Mutating a nanobody against a bacterial cupin domain

The target is a bacterial cupin type-2 domain-containing protein: MSDSNWKVFVVDALRSQLDGAPVEYQEFLKVLALSCGIYHLAAGSTDMQSPHDEDEVYHVLSGRARMRLGDEERDVTPGTLLYVGATTDHSFFEIEEDMTLLVFFTGTAG

The starting binder is a nanobody, numbered sequentially along its chain: QVQLVESGGGLVQAGGSLRLSCAASGSSISRYSVGWYRQAPGKQRELVAAIFSNGNLLYADSVKGRFTLSRDNAKNTVYLQMNSLKPEDTAVYYCNVQDRYTYWGQGTQVTVSS

Computed backbone of the complex, before any changes:
């Protein structure tokens, strides 16, 4: 069992590896078809992310904020799942409580 | 992958000026949001100025009118011009670049003496 086709991650372990920066993304899985990371946004911080070429899914683990999705806005709370298609403008804003999220990206375009 | 190196920090008297540079390597940052943060001892790291990927600028209220952020895409570098410096501007200044990833520099110390 050296190079298996499966991996196991524990969210609390991923959380403990965050360095405490007010905006922090740490990738914990990258394979050809997808990548995954844990994303932290401190309360009152600014999410400066830009549109990108990957589709993505967010899973809100903790915190409270609003999310801008193109021209739309939504409240987000723990348990919220968000799909954002490639190149769509999106950002978290009005971050009232420290946000921690899982983020899943598609791999290569095409 | 992006590596960021801040420079231009130092000791300056109140009322003076410094220009910080954030040089990026590995990938072009011309389409990415770039921000300058600072952290004073015992305080949380705070956003000072940002240029978003769409070109919009944001300044913290405490620095409006004194600090100017600019981008030189040919040099893959972002600058923070800091004028009329005050002792409360003393901090380590960090460059941050964000696309789908977040990248931080190691910081440059700015010390403003009275």
């Amino acid at each position: 069992m050296s190079d298996s086709n499966w991996k196991v991650f524990v969210v609390d372990a991923l959380r403990s590896q965050l360095d405490g920066a007010p905006v922090e993304y740490q990738e914990f899985l990258k394979v050809l078809a997808l990548s995954c990371g844990i994303y932290h946004l401190a309360a009152g911080s600014t999410d400066m992310q830009s549109p990108h070429d990957e589709d993505e899914v967010y899973h809100v683990l903790s915190g409270r904020a609003r999310m801008r999705l193109g021209d739309e806005e939504r409240d987000v709370t723990p348990g919220t799942l968000l799909y954002v298609g490639a190149t769509t403008d999106h950002s978290f804003f009005e971050i009232e409580e420290d946000m921690t999220l899982l983020v899943f990206f598609t791999g290569t375009a095409g | 992958q992006v590596q960021l190196v801040e420079s231009g920090g130092g000791l300056v008297q109140a009322g003076g000026s410094l220009r910080l540079s954030c040089a990026a390597s590995g990938s072009s940052i011309s389409r990415y949001s770039v921000g300058w943060y600072r952290q004073a001892p015992g305080k949380q790291r705070e956003l000072v100025a940002a240029i978003f990927s769409n070109g919009n600028l944001l300044y913290a209220d405490s620095v409006k009118g004194r600090f100017t952020l600019s981008r030189d895409n040919a040099k893959n570098t972002v600058y923070l011009q800091m004028n009329s410096l005050k002792p409360e501007d003393t901090a380590v200044y960090y460059c941050n670049v964000q696309d789908r990833y977040t990248y931080w520099g190691q910081g440059t110390q700015v010390t403003v003496s009275s």

All structures and binding effects here are computed predictions, not experimental measurements.

Does L58Q improve predicted binding to the target? No, it's roughly neutral. The binder's Leu58, in CDR2, only grazes the target's Thr46, and glutamine does the same. So marginal a contact seems indifferent to whether the side chain is greasy or polar. The starting design remains the template on which the next mutation is made.

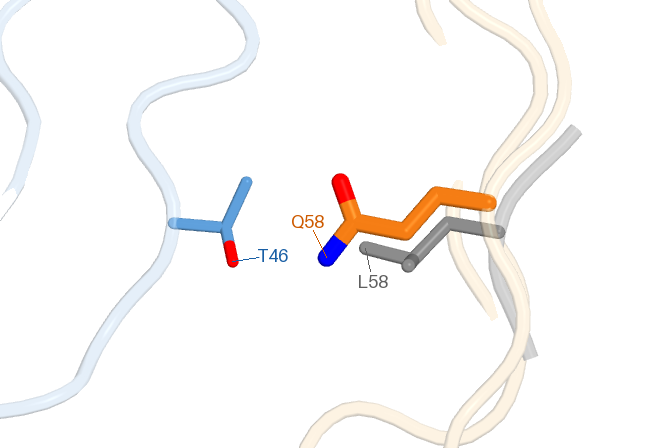
L58Q beside target Thr46, with the old side chain in gray, the new one in orange and target residues in blue. These views use one predicted model apiece and draw its polar contacts as dashes; the description keeps to bonds found in a majority of the models.

If R100V were the only difference from the template, would predicted binding remain the same? No, it would decrease. Arg100, in the binder's CDR3, forms salt bridges with target Glu27 and Glu54, hydrogen-bonds to Ser35, and packs against His52, Glu54 and Phe105. Valine has neither the reach nor the charge for this acidic site, which may be why the variant cannot be placed reliably on the target.

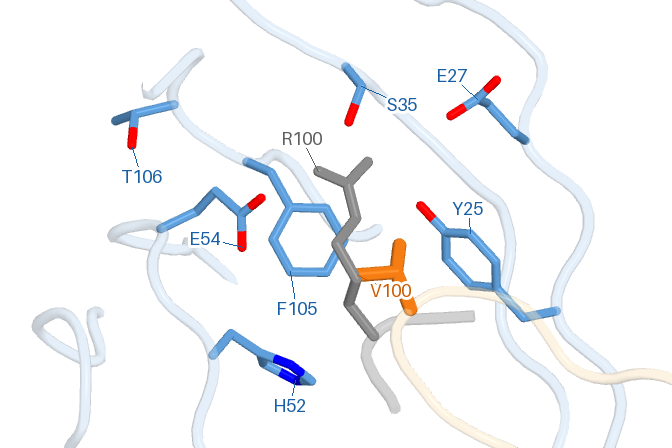
R100V with target Tyr25, Glu27, Ser35, His52, Glu54, Phe105 and Thr106.

Could you tell me whether S33D improves the binder's predicted affinity? No, affinity drops. The binder's Ser33, in CDR1, rests against target Met48 and hydrogen-bonds to its backbone. With aspartate, the binding mode becomes uncertain. A larger, charged group is plausibly hard to accommodate so near a methionine.

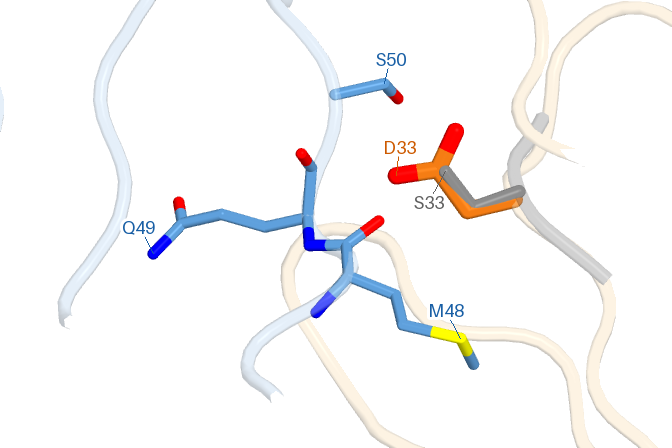
S33D, laid onto the earlier design's pose, with target Met48, Gln49 and Ser50.

Does S33V improve predicted binding? No, it makes binding worse, and again no convincing complex emerges. Valine might seem a natural partner for target Met48, but it gives up serine's hydroxyl and adds a branch. Either the missing hydrogen bond or the extra bulk could be responsible.

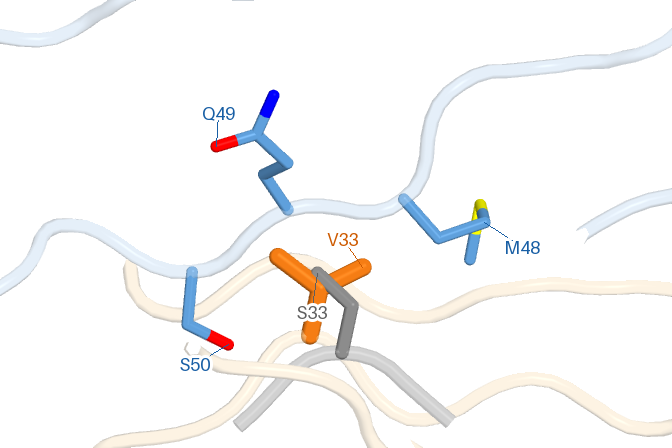
S33V with target Met48, Gln49 and Ser50.

If Q98Y were the only change, would predicted binding stay the same? No, it would decrease. The binder's Gln98, in CDR3, hydrogen-bonds to target Tyr39, Asp47 and the backbone of Met48, while packing against Met48 and Gln49. Its slender amide can both donate and accept hydrogen bonds. A rigid tyrosine ring probably cannot match that geometry, and the variant has no dependable pose.

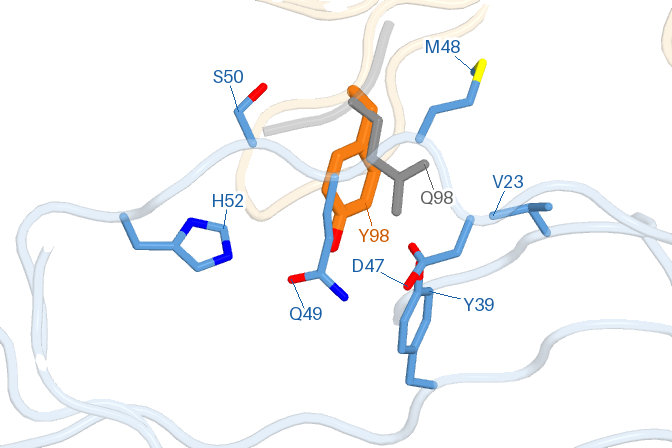
Q98Y with target Val23, Tyr39, Asp47, Met48, Gln49, Ser50 and His52.

Can you say whether R100L raises the predicted affinity? No, affinity falls, and how the binder would sit is unclear. Leucine reaches farther than valine and could in principle pack against target Phe105, but it offers nothing to Glu27, Glu54 or Ser35. Hydrophobic packing alone appears insufficient here.

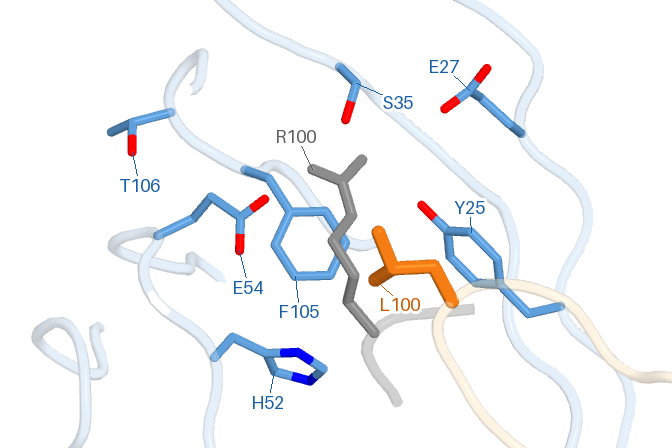
R100L with target Tyr25, Glu27, Ser35, His52, Glu54, Phe105 and Thr106.

Does Q98L improve predicted binding? No, it weakens it, leaving no trustworthy model of the complex. Leucine is close to glutamine in size, but cannot hydrogen-bond to target Tyr39, Asp47 or the Met48 backbone. This suggests that the binder needs the amide's chemistry as well as a side chain that fits.

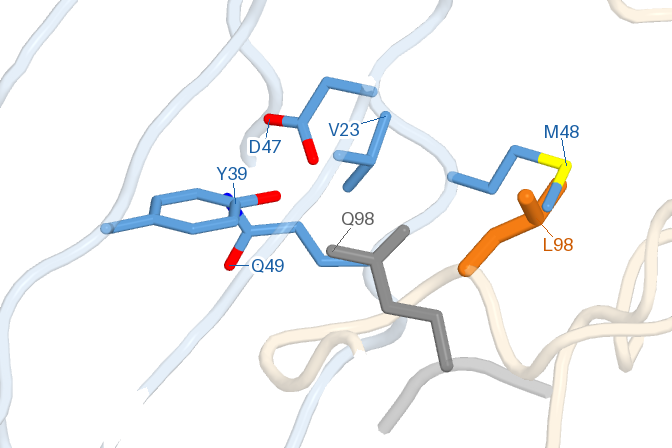
Q98L, laid onto the earlier design's pose, with target Val23, Tyr39, Asp47, Met48 and Gln49.

With R100W as the sole difference, would predicted binding hold steady? No, it would decline. Tryptophan offers a broad surface and a hydrogen-bond donor, seemingly useful near target His52 and Phe105, yet its placement is unresolved. Being rigid and uncharged, it is presumably a poor substitute for arginine beside the target's glutamates.

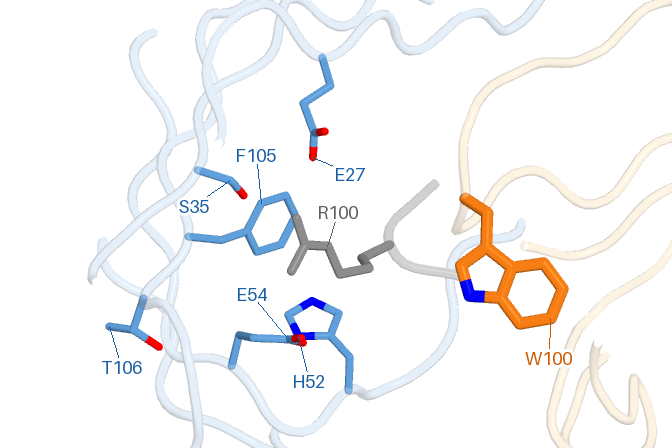
R100W, laid onto the earlier design's pose, with target Glu27, Ser35, His52, Glu54, Phe105 and Thr106.

Would you tell me whether R100S improves predicted affinity? No, affinity drops, with no reliable binding mode. Serine is polar, but short and unable to form salt bridges with target Glu27 and Glu54. Valine, leucine, tryptophan and serine all lack arginine's positive charge on a long, flexible arm, so that combination is probably what the site rewards.

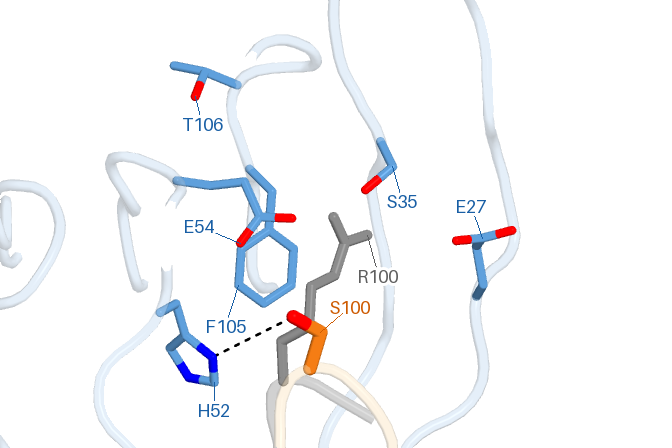
R100S with target Glu27, Ser35, His52, Glu54, Phe105 and Thr106.

Does T102H improve predicted binding? No, it makes binding worse. The binder's Thr102, in CDR3, lies against target Tyr25 and hydrogen-bonds to its backbone. With histidine, the pose is in doubt. Its ring may be too large to allow such a close approach to the target's strand.

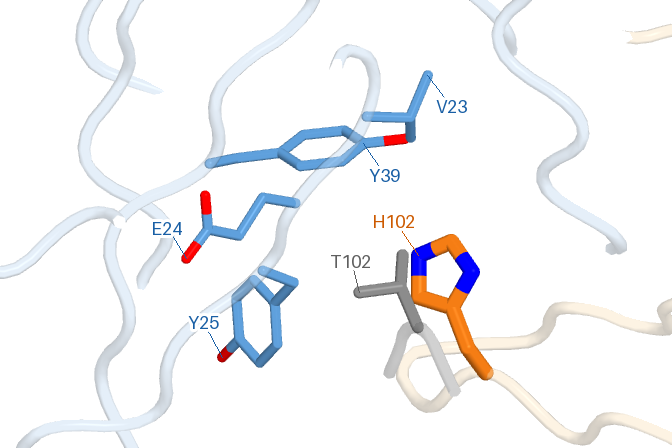
T102H with target Val23, Glu24, Tyr25 and Tyr39.

If N96L were the only difference, would predicted binding remain the same? No, it would increase. Asn96, at the base of the binder's CDR3, hardly reaches target Met48, whereas leucine packs against it. Elsewhere, binder Tyr37 gains a hydrogen bond to the target's Thr46 backbone, and binder Thr102 gains packing on Val23 and Glu24. Binder Gln98 loses its bond to target Asp47, and Arg100 its packing on Glu54. A nonpolar partner for the methionine seems to seat the binder better overall. This variant becomes the template.

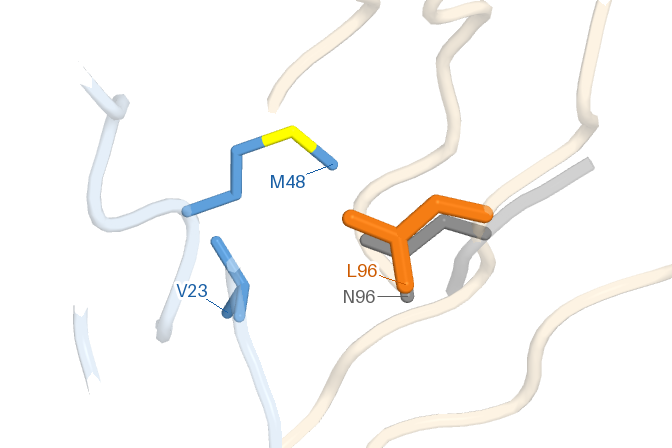
N96L with target Val23 and Met48.

Can you tell me whether S33G improves predicted affinity? Yes, affinity improves. Glycine gives up serine's packing and backbone hydrogen bond at target Met48, and now only brushes it. However, binder Tyr37, Leu58 and Leu96 gain packing on target Ser45, Thr46 and Val23, respectively. Removing the side chain may let the surfaces settle together, which would also make crowding the likelier problem with aspartate and valine. The template now carries N96L+S33G.

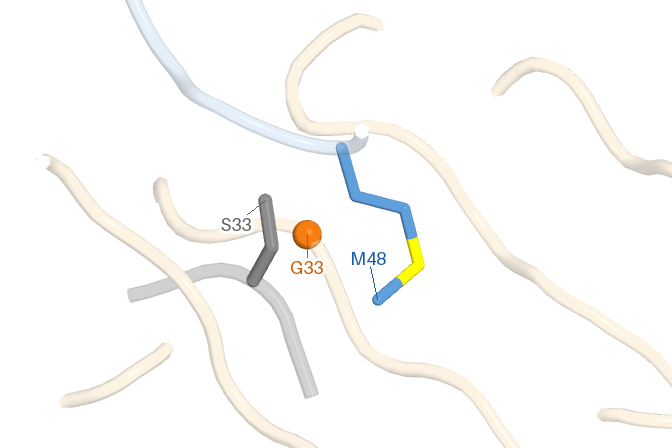
S33G with target Met48.

Does Q98L improve predicted binding on this new template? No, it makes binding far worse, and the complex is again uncertain. Although the binder's Gln98 no longer bonds to target Asp47, it still hydrogen-bonds to Tyr39 and the Met48 backbone. Better packing nearby evidently does not make up for losing the amide.

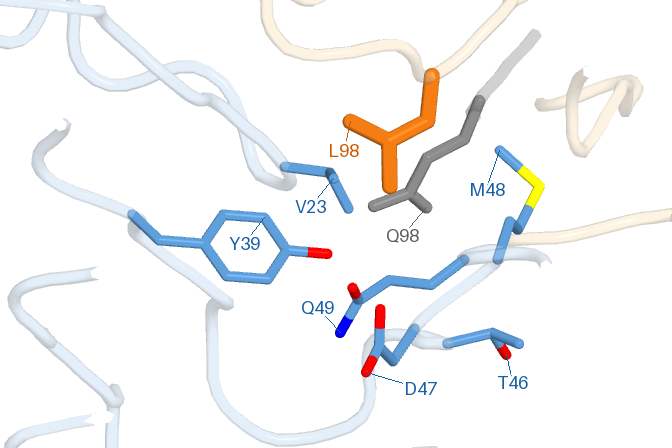
Q98L with target Val23, Tyr39, Thr46, Asp47, Met48 and Gln49.

If F52E were the only change to the template, would predicted binding stay the same? No, it would increase. The binder's Phe52, in CDR2, packs on target Met48. Glutamate trades that contact for a hydrogen bond to target Thr46, while binder Arg100 gains packing on target Tyr25. A carboxylate is a good partner for threonine, and a polar contact seems to suit this spot better than the ring. F52E joins N96L+S33G in the template.

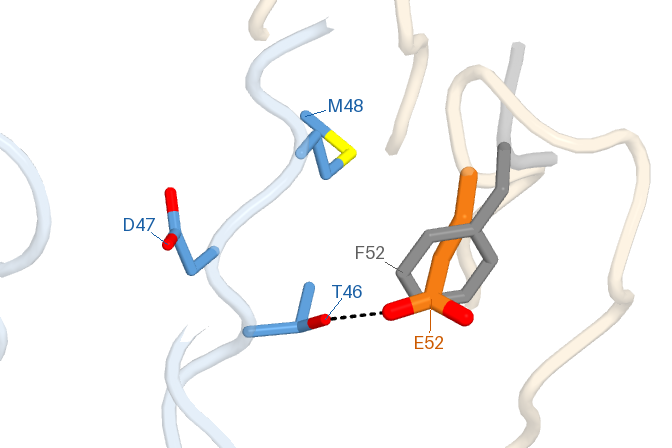
F52E with target Thr46, Asp47 and Met48.

Could you say whether D99P raises predicted affinity? No, affinity drops sharply. The binder's Asp99, in CDR3, only skims target Gln49 and Ser50. Proline makes no lasting contact, and binder Arg100 loses its packing on target Tyr25. These small changes hardly explain so large an effect. Proline restricts the backbone, so it may distort the loop that presents the binder's Gln98 and Arg100.

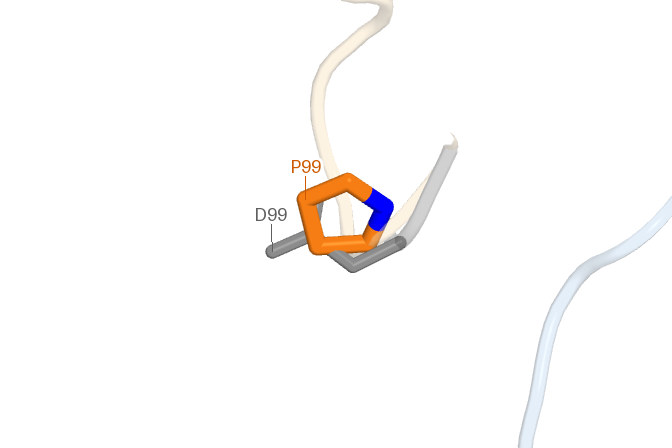
D99P, with no target residue close enough to be drawn.

Does G33P improve predicted binding? No, it makes binding much worse. Where the binder's glycine scarcely meets target Met48, proline packs against both Met48 and Gln49. Yet binder Thr102 loses its hydrogen bond to the target's Tyr25 backbone. The ring may wedge the surfaces apart or strain CDR1, consistent with a position that has little room. Added local contact can come at the expense of the wider fit.

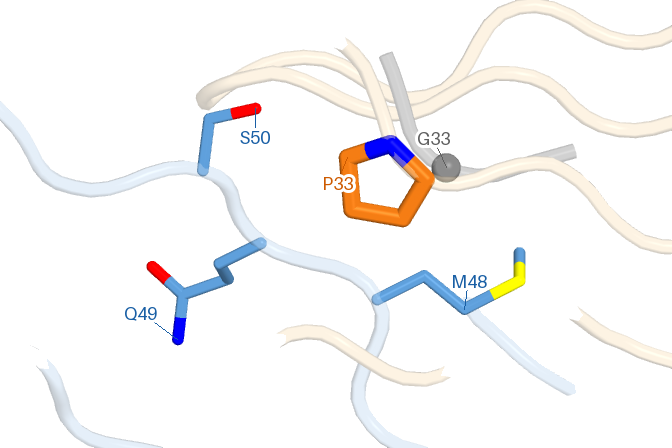
G33P with target Met48, Gln49 and Ser50.

If S53H were the only difference, would predicted binding remain the same? Yes, about the same. The binder's Ser53, in CDR2, hydrogen-bonds to the backbone of target Gln49 and packs on Ser50. Histidine keeps both interactions and adds packing on target Pro51 and a hydrogen bond to Asp89, while binder Arg100 loses its packing on target Tyr25. Gains and losses may cancel, or the new contacts may simply be worth little. The template keeps serine.

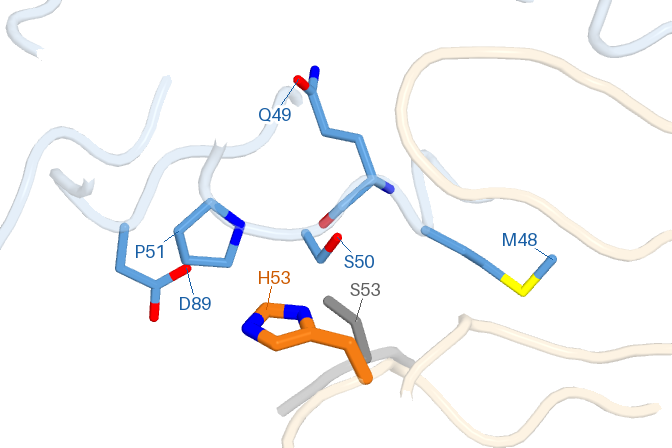
S53H with target Met48, Gln49, Ser50, Pro51 and Asp89.

Would you tell me whether L96Q improves predicted affinity? No, affinity drops. The binder's Leu96 packs against both target Val23 and Met48, while glutamine keeps only the Met48 contact. Like the original asparagine, it brings a polar amide to a greasy patch, which supports the idea that this position does best with a nonpolar side chain. Leucine stays.

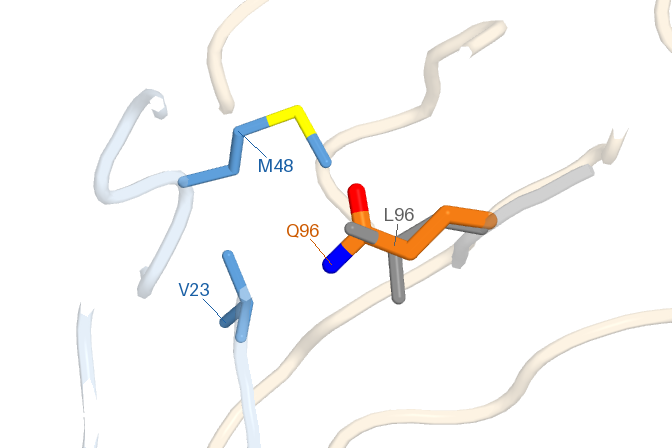
L96Q with target Val23 and Met48.

The best design overall carries N96L+S33G+F52E. It is predicted to bind far better than the starting nanobody, and its interface is modelled with confidence.

Its sequence is: QVQLVESGGGLVQAGGSLRLSCAASGSSISRYGVGWYRQAPGKQRELVAAIESNGNLLYADSVKGRFTLSRDNAKNTVYLQMNSLKPEDTAVYYCLVQDRYTYWGQGTQVTVSS

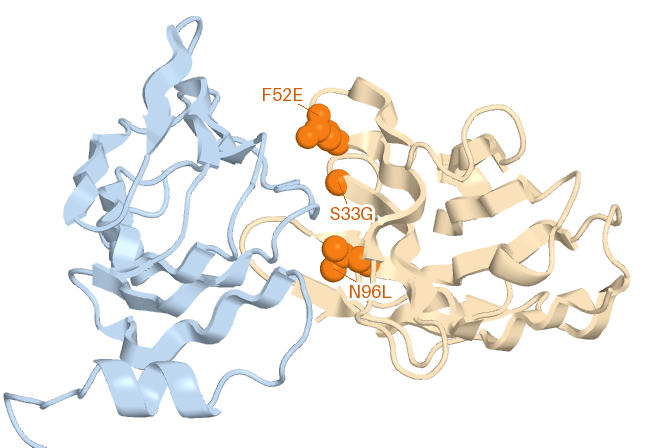
The whole final complex, with the target in pale blue, the binder in pale orange and side chains that differ from the start as orange spheres.

So what does this target want from a binder? The predictions favor an interface carried largely by CDR3. Position 98 needs glutamine's amide to hydrogen-bond with target Tyr39 and the Met48 backbone. Position 100 needs arginine, which in the final design forms a salt bridge with target Glu54, bonds to Ser35 and packs on Tyr25 and Phe105. Position 96 does best with nonpolar leucine against target Val23 and Met48, and position 102 with compact threonine beside the Tyr25 backbone.

Around that core, the predictions favor glycine at binder position 33 and glutamate at 52, facing target Thr46, while 53 and 58 tolerate the substitutions tried. Binder Tyr101 and the framework residues Tyr37, Arg45, Leu47 and Trp104 also meet the target, mainly along Ala21 to Glu27 and at Ser45 and Thr46, though their importance is untested.

The predictions argue against bulk at binder positions 33 and 102, proline at 33 or 99, a polar amide at 96, and trading the polar chemistry of Gln98 or Arg100 for hydrophobic surface.